Client: The target is the Mycoplasma transcription antitermination protein NusB: MSQTKSRMNVINVIYIAELTGEELTKFNIREDYDLSENELKALDWIIEKNLLLKKLITKFTKDSWKWERIAPLERAMLIFGAFELSFRDKKIVINEIVILAKKYIYEESYKFINAILDKVADYYESKKQN

My starting minibinder is: MEFYVSPRVLRRLFRVLRRLLREIRELPSSPGSSMSRPERPDRFSRKVEQAIFLFLVLIFVSRARARR

Structure prediction before any mutation:
């Protein structure tokens, strides 16, 4: 399975959770979806770090951009991007996520996603140097 | 490759779709909609986009279930 397909599979699971308001658990991702071992591992990490990821993303949004104003698919891409940036090259992650955003959401949303993920990547880099 | 969801998740997605369609019906019609705005579409356009994407996801999931 390609990396792009696996990214989208994980994003879809996060998207459904954000859309429905149902919290993901290690149990329900295994019961409700048919995911590869790597996809399950990624979601296990995302579930464990969910509050930290959301807090980090909202740190870089303006006060007028509350979490609830971000569309569920945008939230899913930001959550997954913030996760992947913790261990993968900034240029690869941002490029791949922006490609998906251009494909599946309105054209201007990719600029918002790019801007936020750039700041998340810079934050991770600054923490390594401290 | 197919993206499977369980019947439980499928029922929740249909509930969300019904809610989105109700909310779209209850919004005032906006001639020409704010699709021309450069940075963010209005609430009507955003809800329509979400409903379309959810509908496509449901079609894809339904086809995968039919093959099982």
């Amino acid at each position: 399975m390609s990396q792009t397909k696996s990214r989208m599979n994980v994003i879809n699971v996060i998207y459904i959770a954000e859309l429905t308001g149902e919290e993901l658990t290690k149990f329900n991702i295994r019961e409700d979806y048919d995911l590869s071992e790597n996809e399950l591992k990624a979601l296990d990490w995302i579930i464990e770090k969910n509050l930290l990821l959301k807090k980090l993303i909202t740190k870089f949004t303006k006060d007028s951009w509350k979490w609830e104003r971000i569309a569920p698919l945008e939230r899913a891409m930001l959550i997954f991007g913030a996760f992947e940036l913790s261990f993968r090259d900034k240029k690869i992650v941002i490029n791949e996520i922006v490609i998906l955003a251009k494909k599946y959401i309105y054209e201007e949303s990719y600029k918002f996603i790019n801007a936020i993920l750039d700041k998340v990547a810079d934050y991770y880099e600054s923490k390594k140097q401290n | 490759m197919e993206f499977y969801v369980s019947p439980r998740v499928l029922r929740r997605l249909f509930r969300v779709l019904r809610r989105l369609l109700r909310e779209i019906r209850e919004l005032p019609s906006s001639p020409g909609s704010s699709m021309s705005r450069p940075e963010r579409p209005d609430r009507f356009s955003r809800k329509v986009e979400q409903a379309i994407f959810l509908f496509l996801v449901l079609i894809f999931v339904s086809r995968a279930r039919a093959r099982r």

Consultant: All structures and binding outcomes here are predictions, with no experimental measurements behind them.

Client: The first step is R37Y+E49A. Binder R37 has no steady contact, while E49 lies against target Y106 and hydrogen-bonds to its backbone. Is this likely to make the binder stickier?

Consultant: No, likely unchanged, so the start remains the working design. Neither new residue engages the target. The pose shifts, and binder R46 and L54 lose their contacts too, so these links seem dispensable here.

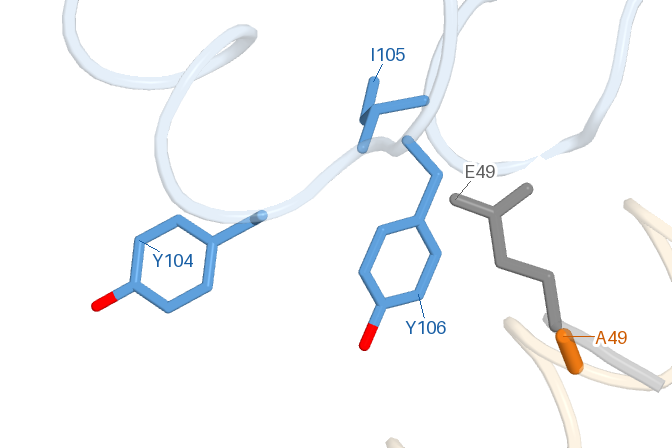
E49A beside target Y104, I105 and Y106, with the old side chain gray, the new one orange and target residues blue. In every panel, a dashed line is a polar contact in that particular model; the description keeps to bonds found in a majority of the models.

Client: Next is V9S+P38E. Binder V9 rests on target I16 and D32; P38 makes no lasting contact. Is this predicted to improve on the working design?

Consultant: No, a large step backward, with no reliable pose. Polar serine probably suits the greasy I16 poorly, though P38E could share the blame.

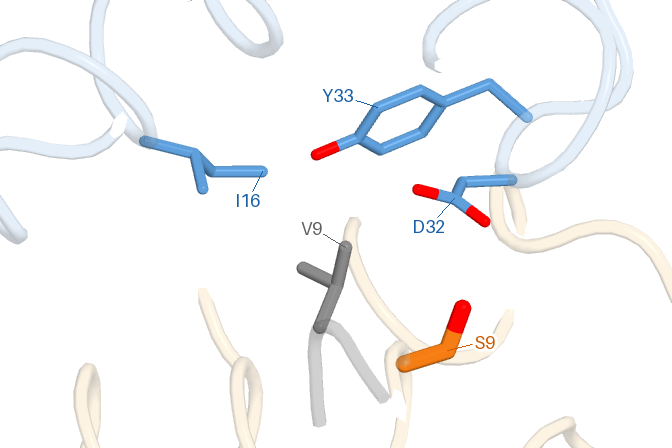
V9S with target I16, D32 and Y33.

Client: Binder F53 sits against target Y15, L73 and Y104. Rate F53I as a modification to binding.

Consultant: Neutral, most likely, and not adopted. Isoleucine loses Y104 but keeps Y15 and L73, suggesting that a smaller hydrophobic side chain suffices.

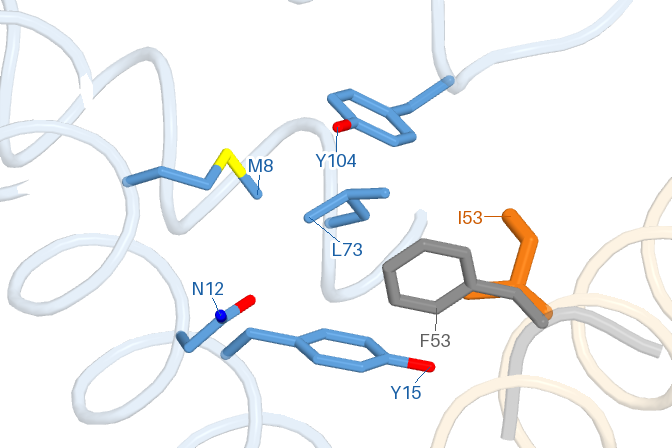
F53I among target M8, N12, Y15, L73 and Y104.

Client: Binder V5 touches target Y33, and R12 forms a salt bridge with target E22. True or false: V5A+R12K would cost some binding.

Consultant: False; predicted binding is retained, and the working design stays. Alanine still reaches Y33, while lysine keeps the bridge and adds target T20, so both seem adequate substitutes.

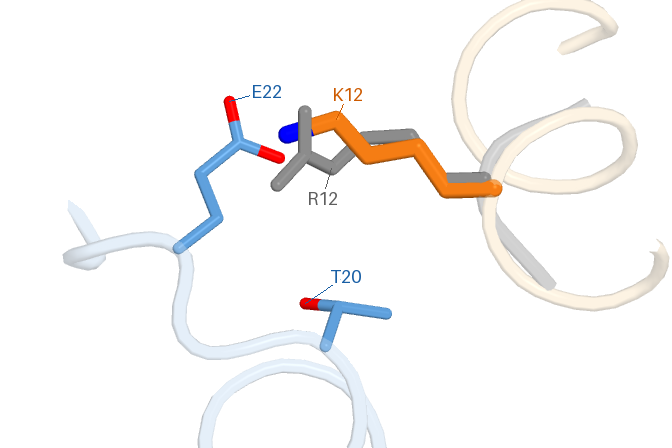
R12K with target T20 and E22.

Client: Now R12K+R46E. Besides binder R12's bridge to target E22, this involves R46's hydrogen bond to the backbone of target R69. Does the variant retain less affinity?

Consultant: No, it is predicted to retain about the same, so it isn't kept. K12 bridges to E22, E46 has no stable partner, and binder V9 slips off target I16. Even reversing the charge at 46 seems tolerable.

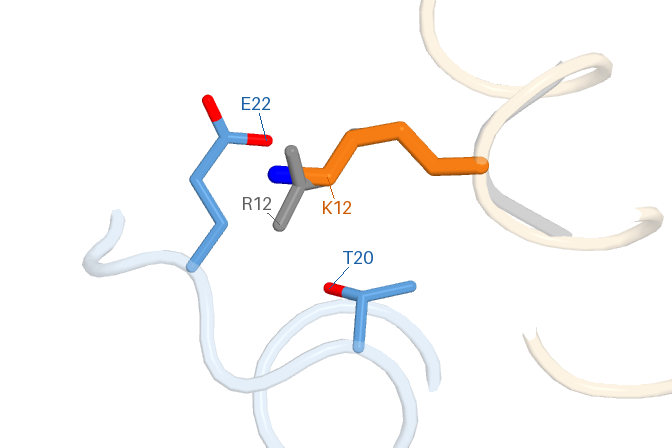
R12K near target T20 and E22.

Client: I need a binder at least as good as the working design. R37E+R46K replaces the binder's unengaged R37 and that same hydrogen-bonding R46. Does it clear the bar?

Consultant: Yes, it matches it in the predictions, without displacing it. Neither new residue holds the target, suggesting that these arginines contribute little.

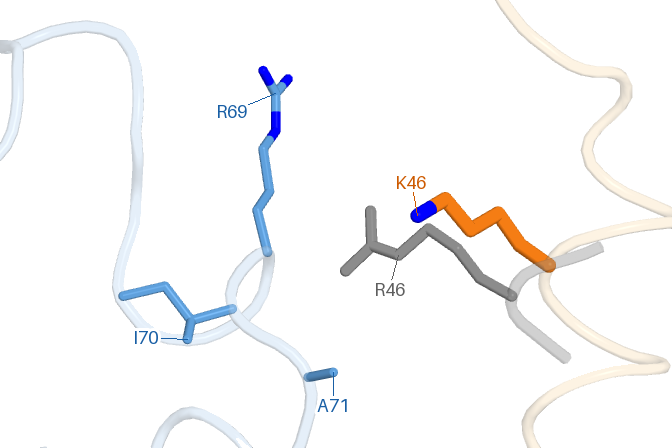
R46K beside target R69, I70 and A71.

Client: Is R46K+E49L likely to make it stickier? The original binder residues bond to the backbones of target R69 and Y106, respectively.

Consultant: No, likely unchanged, and we keep the start. Both contacts disappear and the pose shifts. Leucine finds no lasting hold on Y106, so extra hydrophobicity at 49 apparently buys nothing.

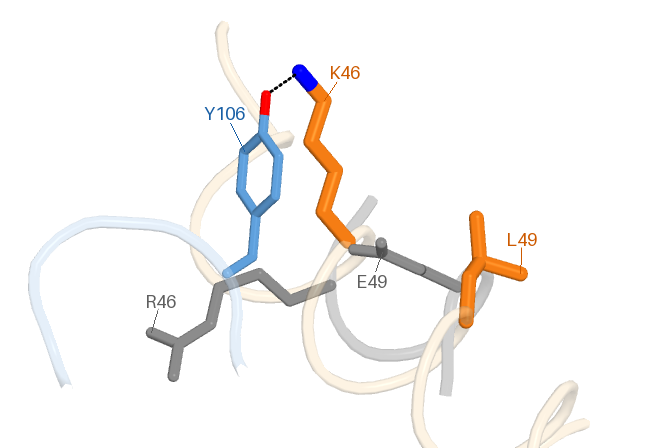
R46K+E49L near target Y106, with the old binder overlaid on the new pose.

Client: Binder S45 and V57, in the second helix, have no steady target contact. Is S45K+V57M predicted to be an improvement?

Consultant: Yes, an improvement, and it becomes the working design. K45 forms a salt bridge with target E107, and M57 settles against target N12, Y15 and I16. Longer side chains plausibly span gaps the old ones couldn't, though either mutation might supply the gain.

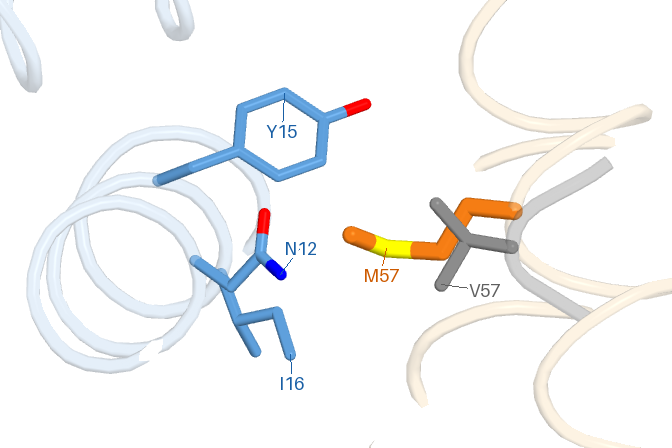
V57M with target N12, Y15 and I16.

Client: Rate M1I+R8F. Binder M1 touches target K5 and M8, and R8 forms salt bridges with target E22 and D32.

Consultant: Very harmful, most likely; no dependable pose emerges. Phenylalanine cannot pair with those acidic residues, which is the likelier cause, although M1I isn't tested alone.

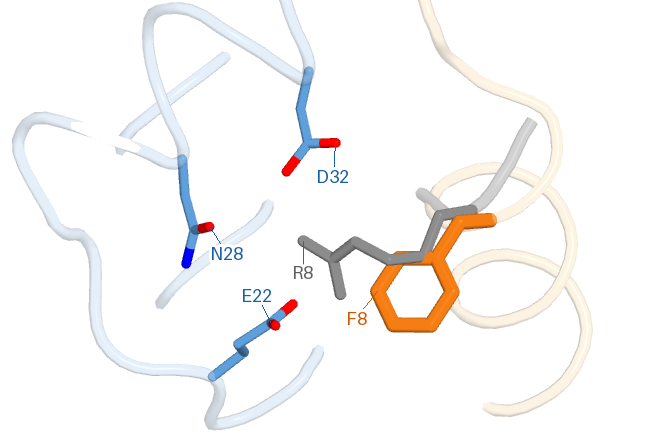
R8F near target E22, N28 and D32, with the variant overlaid on the earlier pose.

Client: Binder E2 makes a backbone hydrogen bond to target K5. S6 nestles against target D32, hydrogen-bonding through backbone and side chain. True or false: E2Y+S6N would cost binding.

Consultant: True, much of the predicted binding is lost, and the pose becomes uncertain. Asparagine may be too bulky for serine's close fit with D32, but E2Y could also matter.

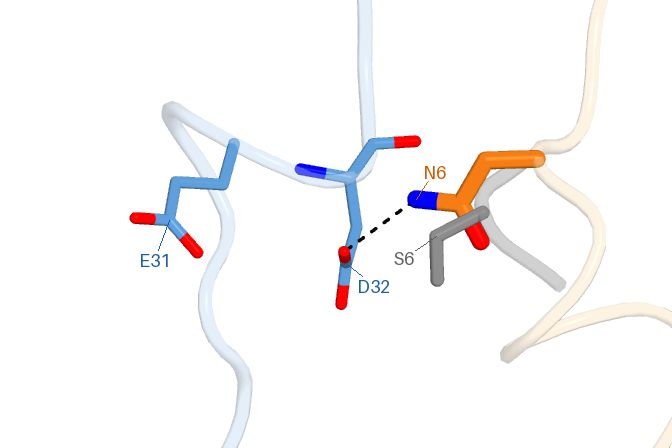
S6N beside target E31 and D32.

Client: Binder V9 lies on target I16 and D32, while R46 now bonds to target R69's backbone and bridges to E74. Does V9T+R46P retain less affinity?

Consultant: Yes, it is expected to retain less. T9 only grazes target I16, D32 and Y33, and P46 holds nothing. As with serine, polarity at 9 may hurt, but proline could also disrupt the second helix.

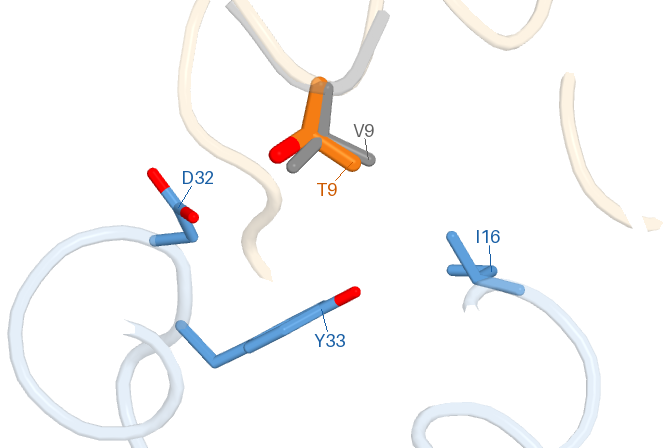
V9T with target I16, D32 and Y33.

Client: F53I comes up again, now with K45 and M57 present. Binder F53 still touches target Y15, L73 and Y104. Does it at least match the working design?

Consultant: Yes, and it is predicted to surpass it, so we adopt it. I53 keeps Y15 and L73, while binder M1 leaves target K5. The contacts don't explain the gain; perhaps the smaller residue fits better with M57, a helical turn away.

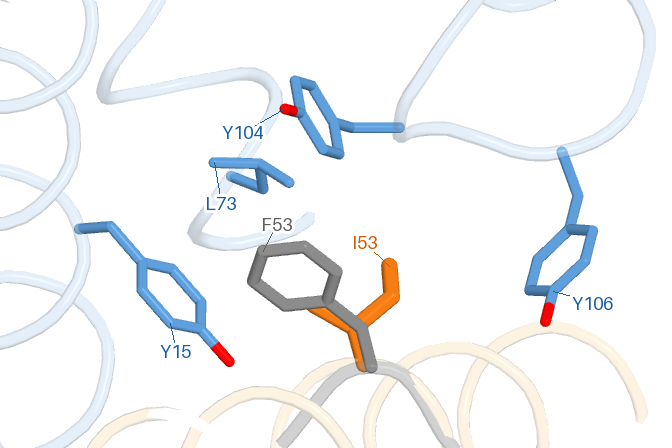
F53I among target Y15, L73, Y104 and Y106.

Client: Binder V16 contacts target L19 and T20, and I52 leans on target Y106. Is V16A+I52E likely to make it stickier?

Consultant: Yes, likely stickier, and both carry forward. A16 keeps only L19, while E52 stays against Y106 and adds a hydrogen bond. Binder V9 also gains target Y33, and R68 bridges to target D34. Glutamate may suit tyrosine's partly polar character, though neither mutation is isolated.

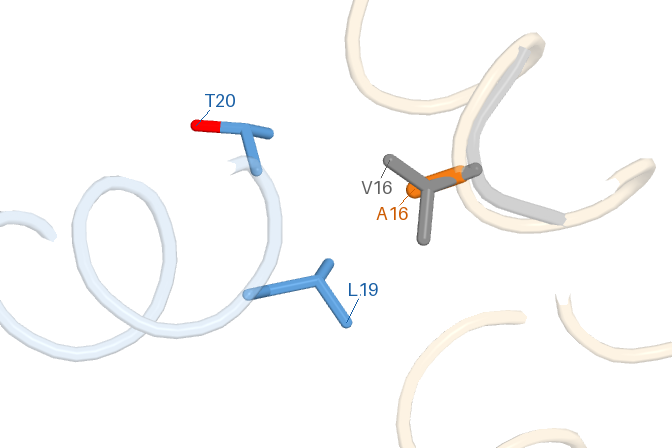
V16A with target L19 and T20.

Client: Binder L13 packs against target I16. Is L13I a predicted improvement?

Consultant: No, a large step backward. I13 still touches I16, and binder M57 regains it, so the contacts offer no explanation. Isoleucine branches closer to the backbone, which may strain the helix or its packing.

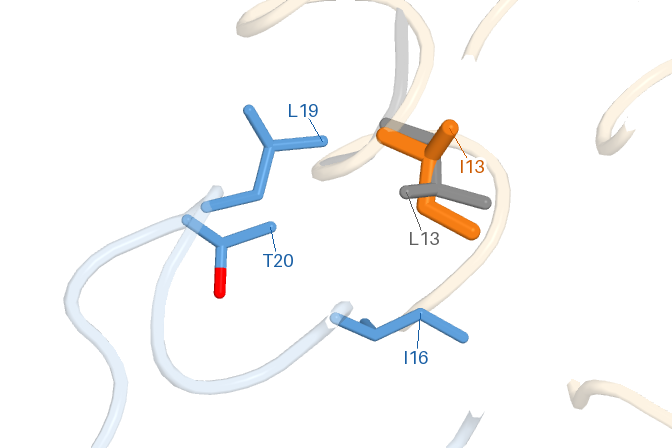
L13I near target I16, L19 and T20.

Client: Rate V5A+R12K on the present working design, where binder V5 touches target Y33 and R12 bridges to target E22.

Consultant: Beneficial, most likely, so both are kept. A5 stays on Y33, and K12 touches E22 without the salt bridge. Binder L56 and F60 now reach target Y104, and R68 packs against D34. A subtle reseating may explain why this previously neutral pair helps.

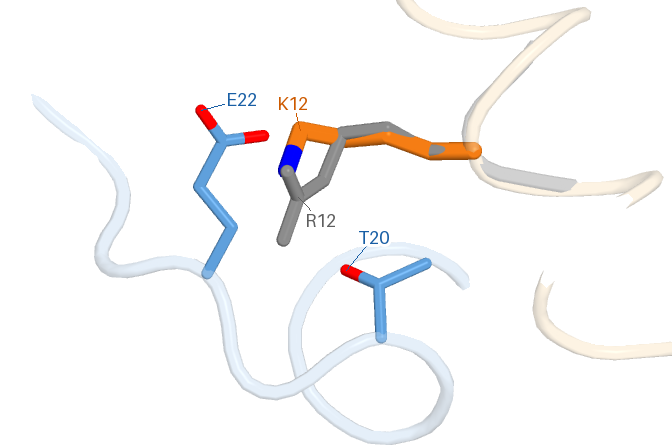
R12K beside target T20 and E22.

Client: Binder M1 rests on target M8, while P41, in a loop, has no regular contact. True or false: M1Q+P41R would cost binding.

Consultant: True, and the predicted loss is large. Q1 merely brushes target K5, and R41 finds no partner. Binder E2, A16 and L54 lose their links to target K5, L19 and Y15, respectively, despite gains at F3 and K12. Removing proline may loosen the loop, though M1Q could contribute.

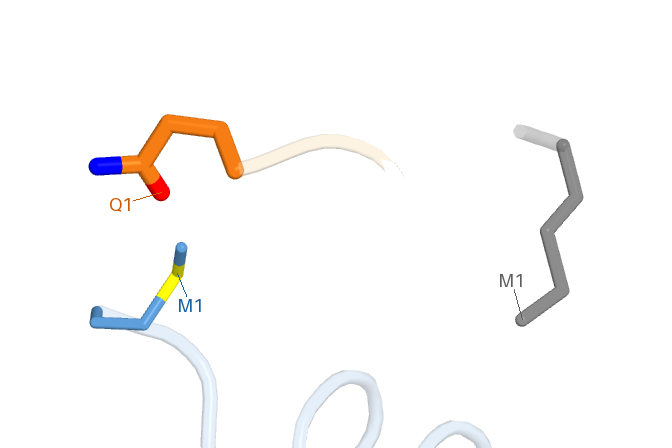
M1Q near the target's own M1, with the old binder overlaid on the new pose.

Client: Binder F44 has no steady contact. L54 lies against target L19, and its backbone hydrogen-bonds to target Y15. Does F44Y+L54A retain less affinity?

Consultant: Yes, less is predicted. Y44 stays unengaged, and A54 keeps the hydrogen bond but loses L19. Binder L56 and F60 also leave target Y104, though some contacts form elsewhere. Alanine is probably too short, but F44Y may play a part.

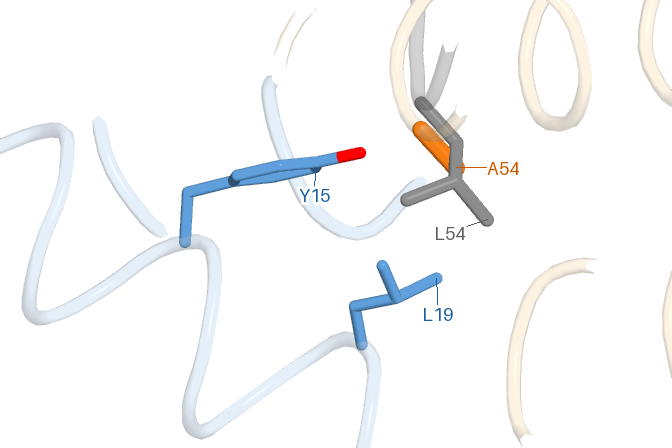
L54A with target Y15 and L19.

Client: M1Q+E23Q changes binder M1, which touches target M8, and E23, which has no lasting contact. Is it at least as good as the working design?

Consultant: Yes, a predicted match, so the working design stands. Q1 hydrogen-bonds to target Y104, and Q23 stays free. Glutamine seems acceptable at position 1, pointing to P41R as the likelier cause of the earlier loss.

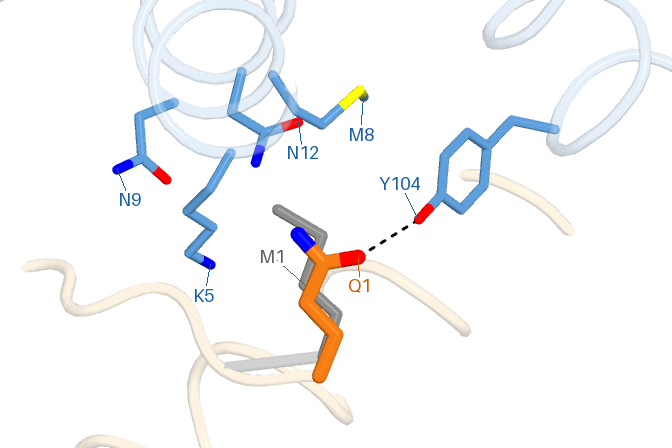
M1Q among target K5, M8, N9, N12 and Y104.

Client: Which design is best overall?

Consultant: The one carrying V5A+R12K+V16A+S45K+I52E+F53I+V57M, predicted to bind far better than the start, with a confident interface: MEFYASPRVLRKLFRALRRLLREIRELPSSPGSSMSRPERPDRFKRKVEQAEILFLMLIFVSRARARR

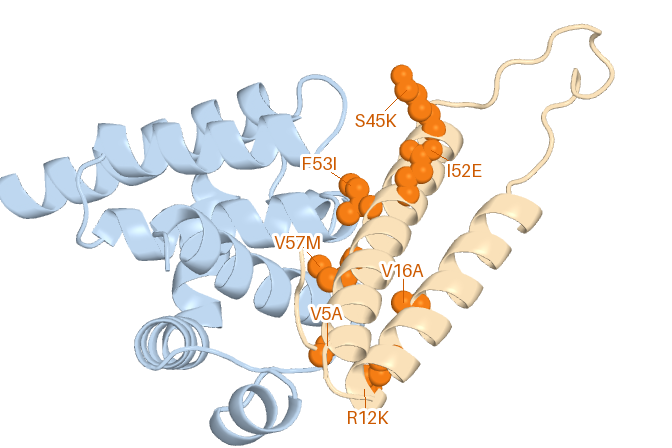
The whole final complex, with the target pale blue, the binder pale orange and side chains that differ from the start as orange spheres.

Client: What does this target want from a binder?

Consultant: The predictions favor hydrophobic cover over target Y15, I16, L19 and L73, supplied by binder V9, L13, I53, L54 and M57. Binder F3 sits against target V13 and Y33, while L56 and F60 cover target Y104.

Around that patch, they favor a small hydrogen-bonding S6 at target D32, and positive charge at binder 8, facing target E22 and D32. Lysine at 45 toward target E107 and glutamate at 52 toward target Y106 each arrived in a successful pair. Alanine suffices at binder 5 and 16, while 37, 46 and 49 seem permissive.

The clearest thing to avoid is isoleucine at binder 13. Paired mutations also caution against polar residues at 9, losing the charge at 8, enlarging 6, shortening 54, removing P41 or putting proline at 46. Finally, a neutral mutation may be favored once the rest of the binder changes.